Researcher: The nanobody covers a mostly helical surface, crossed by short loops, on the Schizosaccharomyces homolog of Altered inheritance of mitochondria protein 19. Both chains are numbered sequentially.

Target: MENKELRKSYFQRIYQSYIPAYAFGGALIASVPRAFKRPYGGPFVPGCLLCGGFNAIGGLAIASGDLTNGSGICTAWSIAYLMINATKSIKSFRLYPIALTTFATANAVGYGKTFMNEY

Starting nanobody: QVQLVESGGGLVQAGGSLRLSCAASGFTFSIYAMHWYRQAPGKEREWVAAISFFFNPTHYADSVKGRFTISRDNAKNTVYLQMNSLKPEDTAVYYCNVKRYDGYGYAYHYWGQGTQVTVSS

The two are predicted to dock like this:
Amino acid sequence: MENKELRKSYFQRIYQSYIPAYAFGGALIASVPRAFKRPYGGPFVPGCLLCGGFNAIGGLAIASGDLTNGSGICTAWSIAYLMINATKSIKSFRLYPIALTTFATANAVGYGKTFMNEY
Amino acid sequence: QVQLVESGGGLVQAGGSLRLSCAASGFTFSIYAMHWYRQAPGKEREWVAAISFFFNPTHYADSVKGRFTISRDNAKNTVYLQMNSLKPEDTAVYYCNVKRYDGYGYAYHYWGQGTQVTVSS
């Protein structure tokens, strides 16, 4: 009983944290040099900066006690990333763009569930 | 160390107005969302209003919407709750609150001492 309750809340608990937002946002900001020179199916520079920046803003909002707005920002910008980048990343058959798309999917689902539970 | 000090409570007749203040210290006030809660005798603590640091958007419980206004002054590290058209059911201890979420997703709350608001009929 207790282990099932801990296991069921674990996914929701981690997506009440700023960590997935900062990790994804940081990964996108760190992708700017690659996007500038050779994107190879990954995101372009504006996408890195906008999606990365707004995920960082969402993470800051969560850390500062605004879970509803923070999770909403992260959900919206993870979905925006997927709408722009998911197909080209998958078709690239390259680990880096596929990993970013996978990360964005996890964050969209996780922060999306958090946002729906807060609303 | 985080400190929240509420003031401005008192006794007021129904239909009257009161302004609560919460002076904050021990953290970077300008980048934290601030909340007001209240607790009537024998009832659970309930959320009243929130103001974010980001563009200062405000949110209100349905029971107080249109009557209460939350605001903040980042220069004075103070959050305010303007309470208008007070009703006897608004009688409670009002608490200022700030919260943060850690990397594991746990919420940590910091509370003030509370200020009593009593609305007579």

Modeller: The structures and binding outcomes are all predictions, with no measured affinities behind them. Initially, CDR1 and CDR2 sit around target S64 and D66, while CDR3 reaches R13, Q16 and S17.

Researcher: Does H59R+G103A+A107S tend to improve or spoil binding?

Modeller: It is predicted to improve it, and becomes the baseline. In CDR2, R59 rests against target T68, whereas histidine only grazed N69. In CDR3, A103 keeps its backbone hydrogen bond to target S17 and adds packing against Y18 and I19, while the S107 hydroxyl bonds to target E5. Any of these could contribute.

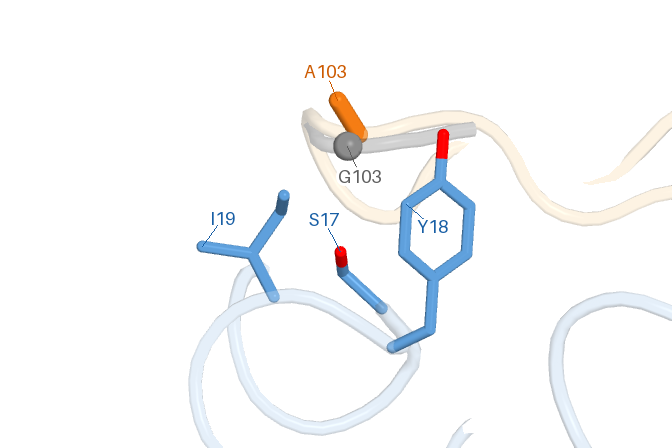
G103A beside target S17, Y18 and I19, with old side chains gray, new ones orange and target residues blue. Here and below, any dashes link polar atoms that lie close in one sampled model; the text follows the consensus of the predictions, so the two can differ.

Researcher: If F53R+G105R+Y106W were made, would binding suffer?

Modeller: Yes, severely in the prediction, so the baseline stands. Previously, binder F53 touched target S64, G105 bonded to Q16, and Y106 lay against E5, L6 and R13. The variant has no reliable pose, so its contacts cannot explain the loss.

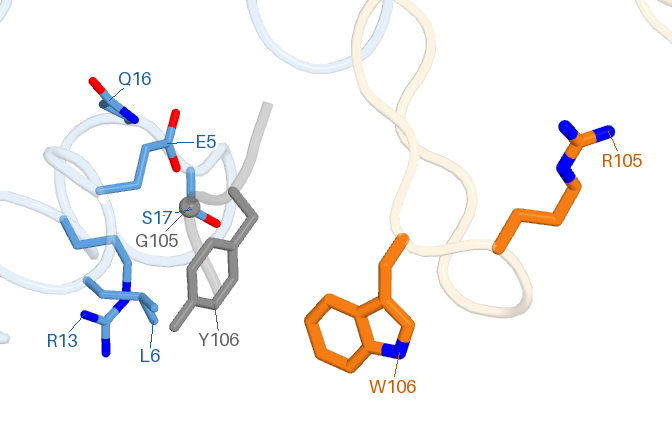
Y106W and G105R laid onto the earlier pose, near target E5, R13 and Q16.

Researcher: Might H35Y be expected to bind more poorly?

Modeller: No, it should bind better, and it is carried forward. Both side chains at this CDR1 position hydrogen-bond to the backbone of target G65. Elsewhere, binder F55 loses target I57 and Y106 loses E5, so the contacts leave the gain unexplained.

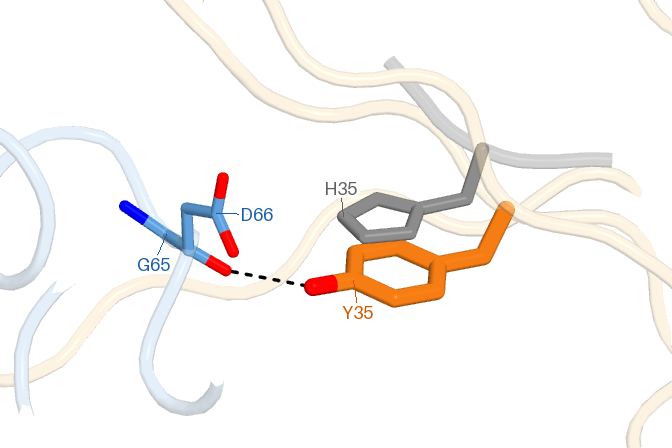
H35Y beside target G65 and D66.

Researcher: After F54I, does the binder attach better?

Modeller: No, it is predicted to attach less well, and phenylalanine stays. Its CDR2 ring lies against target I57 and A61, which isoleucine only brushes. The smaller, branched side chain may cover this hydrophobic helix face less effectively.

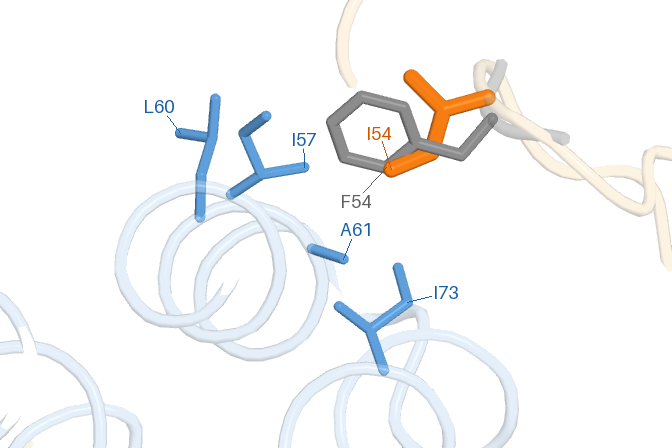
F54I near target I57, L60 and A61.

Researcher: Should F53K+G105Y+Y106W be avoided?

Modeller: Yes, predicted binding drops. Binder K53 loses the contact with target S64, and W106 only skims R13. Y105 packs against target R13, I14 and S17, but the pose shifts, and the backbone bonds from 105 to Q16 and 103 to S17 disappear. Possibly the loop cannot accommodate bulk in place of glycine.

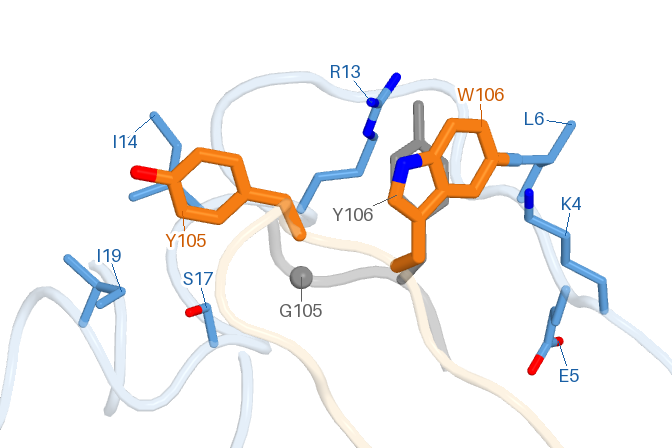
G105Y and Y106W near target R13, I14 and S17.

Researcher: Does Y101R+A103S+Y104D help or harm binding?

Modeller: The prediction is substantial harm. In CDR3, R101 retains target I62 and L67 and gains a backbone bond to A63, but loses G65. S103 keeps alanine's contacts, and D104, like tyrosine, makes only glancing ones. Binder D102 and G105 lose their backbone bonds to target S17 and Q16, suggesting a disturbed loop.

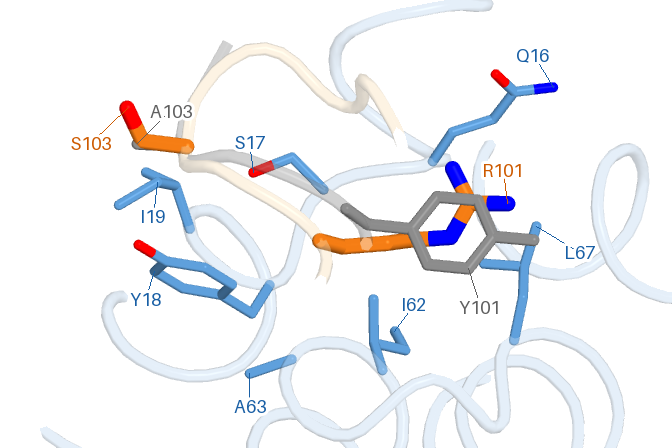
Y101R and A103S near target S17, Y18, I62 and L67.

Researcher: Would binding suffer with A33T+Y101V+Y106W?

Modeller: Yes, it is expected to. In CDR1, T33 adds a hydrogen bond to target D66, and W106 still meets R13. However, V101 reaches only I62, whereas tyrosine also covered G65 and L67, and the D102 bond to target S17 goes. Valine may be too short, though it is not tested alone.

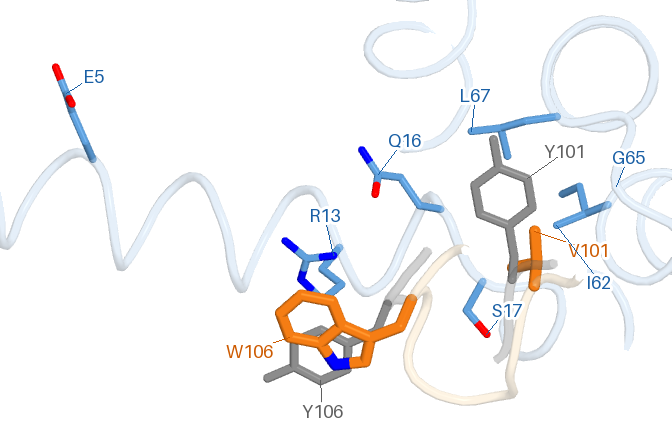
Y101V and Y106W near target R13, I62, G65 and L67.

Researcher: Might N56G bind more poorly?

Modeller: No, predicted binding is similar, and the baseline keeps asparagine. Either CDR2 residue only grazes target N69, so this side chain probably contributes little.

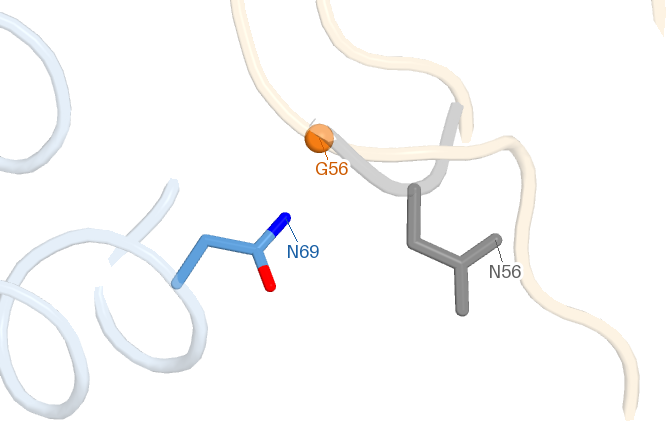
N56G beside target N69.

Researcher: Does the binder attach better after S52P+Y101R+S107V?

Modeller: No, far less well in the model. Proline lacks the hydroxyl of binder S52, and the hydrogen bond to target D66 disappears. R101 again gains A63 and loses G65, while V107 gives up serine's light contact with E5 and Q16. Both designs containing R101 fare badly, but neither isolates it.

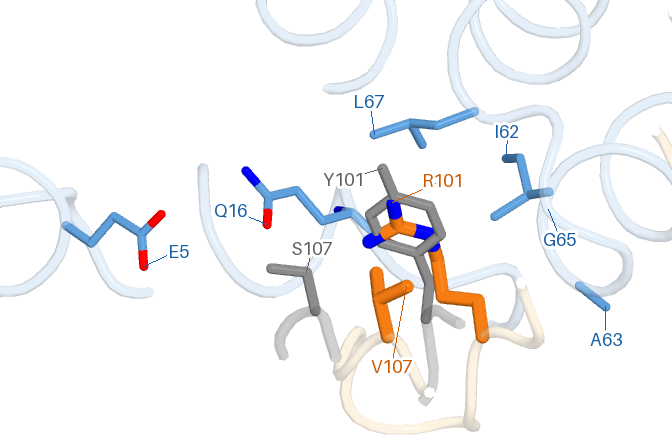
Y101R and S107V near target E5, I62, G65 and L67.

Researcher: Should Y106F be avoided?

Modeller: Not necessarily; it is predicted to be neutral, and tyrosine stays. Both rings rest against target R13, suggesting that the hydroxyl is dispensable.

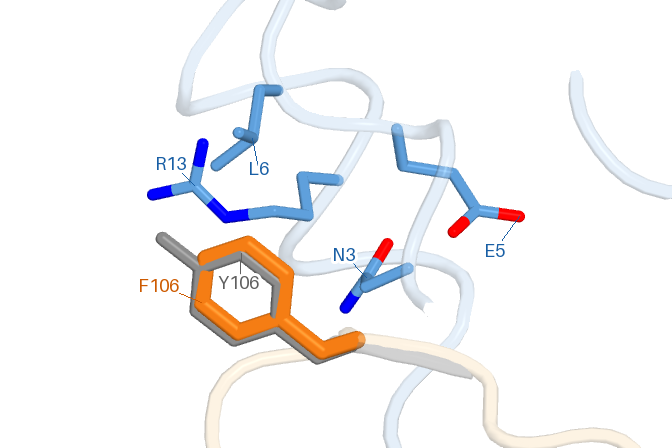
Y106F near target E5, L6 and R13.

Researcher: Does K99R improve or spoil binding?

Modeller: Neither, by the prediction, so lysine remains. Arginine keeps the positive charge in CDR3 and sits more closely against target G65, apparently without benefit.

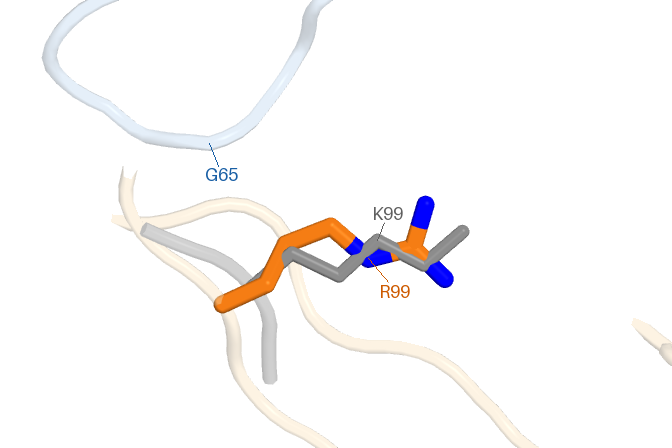
K99R beside target G65.

Researcher: If Y35Q were made, would binding suffer?

Modeller: Yes, predicted binding weakens. Glutamine loses the bond to the backbone of target G65, and packing also lapses between binder A33, F55 and R59 and target D66, I73 and T68, respectively. A rigid ring may position the bonding group better than a flexible chain.

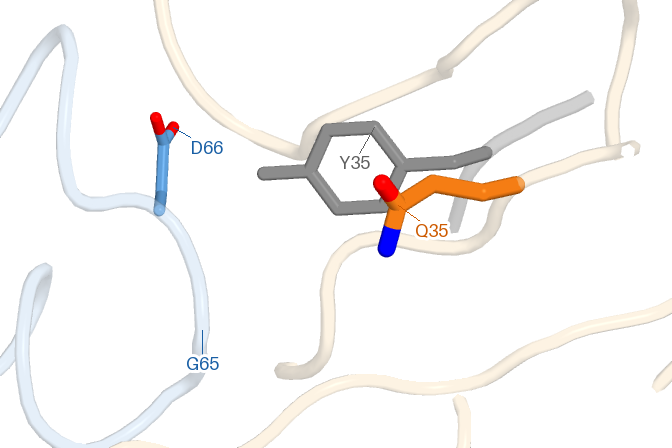
Y35Q beside target G65 and D66.

Researcher: Might F54W+K99L be expected to bind more poorly?

Modeller: Yes, much more poorly. Binder W54 adds target L60 to I57 and A61, while L99 only brushes S64 and G65, and binder Y101 loses G65. Either the larger ring or the missing charge could be responsible; extra hydrophobic contact does not guarantee a gain.

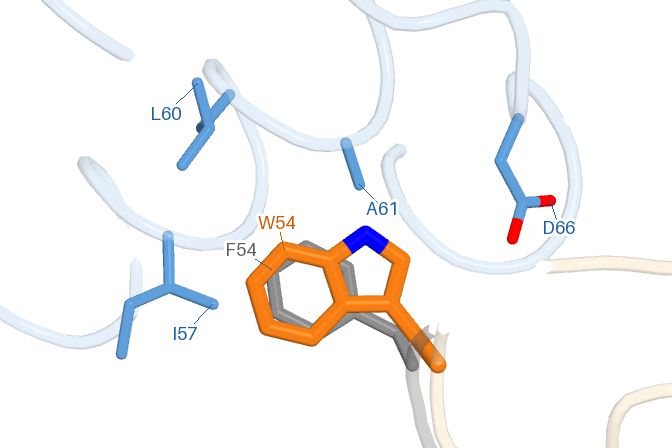
F54W near target I57, L60 and A61.

Researcher: After F53Y+Y104D, does the binder attach better?

Modeller: Yes, it is predicted to, and this becomes the baseline. Binder Y53 has no steady contact where phenylalanine touched target S64. D104 gains a backbone hydrogen bond to target R13, which tyrosine only grazed. A negative charge may suit that arginine, but the replacements cannot be separated, and D104 also appeared in a much poorer design.

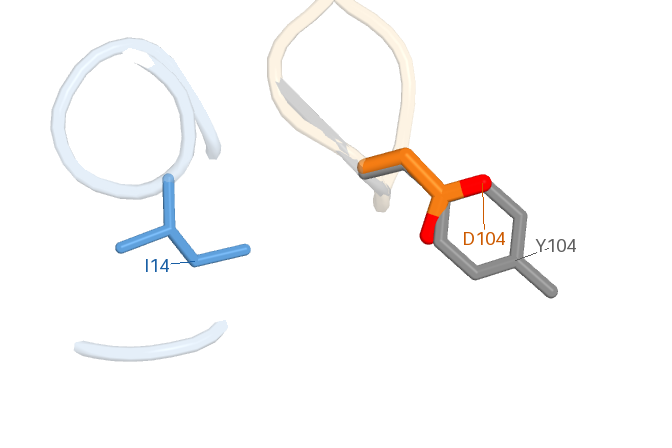
Y104D near target I14.

Researcher: Should F54I be avoided on this baseline?

Modeller: Yes, computed binding drops again. Both side chains touch target L60 and A61, and binder S107 even gains a backbone bond to target E5. The contacts do not explain the loss, though its recurrence suggests a preference for phenylalanine's shape.

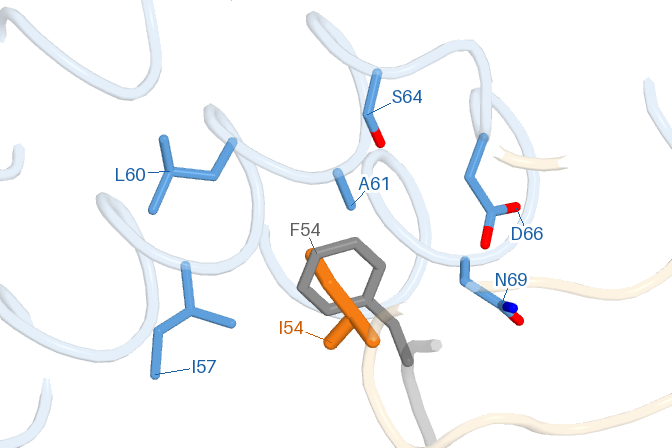
F54I near target I57, L60 and A61.

Researcher: Does Y32R tend to improve or spoil binding?

Modeller: It seems to do neither in the model, so tyrosine stays. In CDR1, arginine keeps the contact with target S64 and adds a bond to the backbone of A63, perhaps offset by the cost of ordering a flexible side chain.

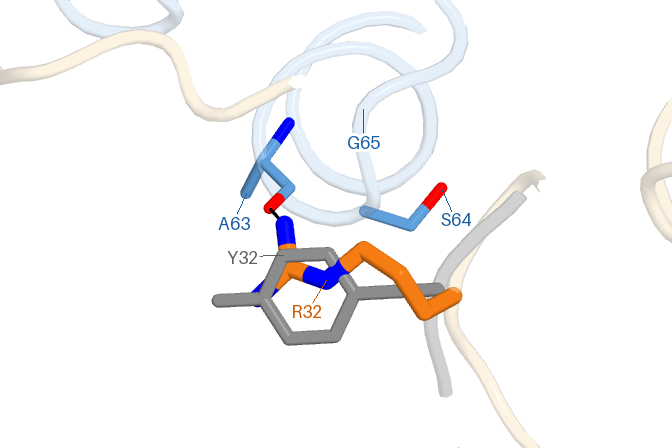
Y32R beside target A63, S64 and G65.

Researcher: Which design is best overall?

Modeller: It carries H35Y+F53Y+H59R+G103A+Y104D+A107S, and is predicted to bind far better than the start, with a confidently modelled interface.

Final nanobody: QVQLVESGGGLVQAGGSLRLSCAASGFTFSIYAMYWYRQAPGKEREWVAAISYFFNPTRYADSVKGRFTISRDNAKNTVYLQMNSLKPEDTAVYYCNVKRYDADGYSYHYWGQGTQVTVSS

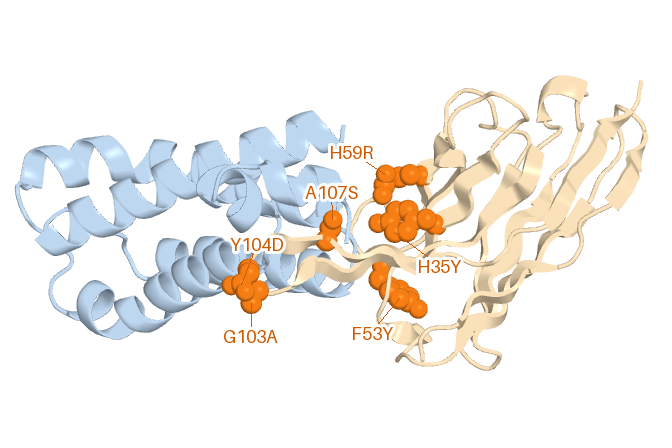
The final complex, with the target pale blue, the binder pale orange and changed side chains as orange spheres.

Researcher: What does this target want from a binder?

Modeller: Around target S64 to D66, the predictions favor binder Y35 bonding to G65, alongside A33's backbone bond to S64 and S52's bond to D66. They favor binder F54 against target L60 and A61, and Y101 spanning I62, G65 and L67.

In CDR3, the favored design keeps backbone bonds from residues 102 to 105 to target R13, Q16 and S17, with small A103, acidic D104, glycine at 105, tyrosine at 106 (phenylalanine does as well) and S107 facing E5. R59 meets target T68, though support for it and for 103, 104 and 107 comes from combined replacements.

The predictions disfavor isoleucine at binder position 54 and glutamine at 35. Less certainly, since they appear only in combinations, they disfavor losing Y101, bulk at 105, tryptophan at 54 or 106, positive charge at 53, proline at 52 and leucine at 99.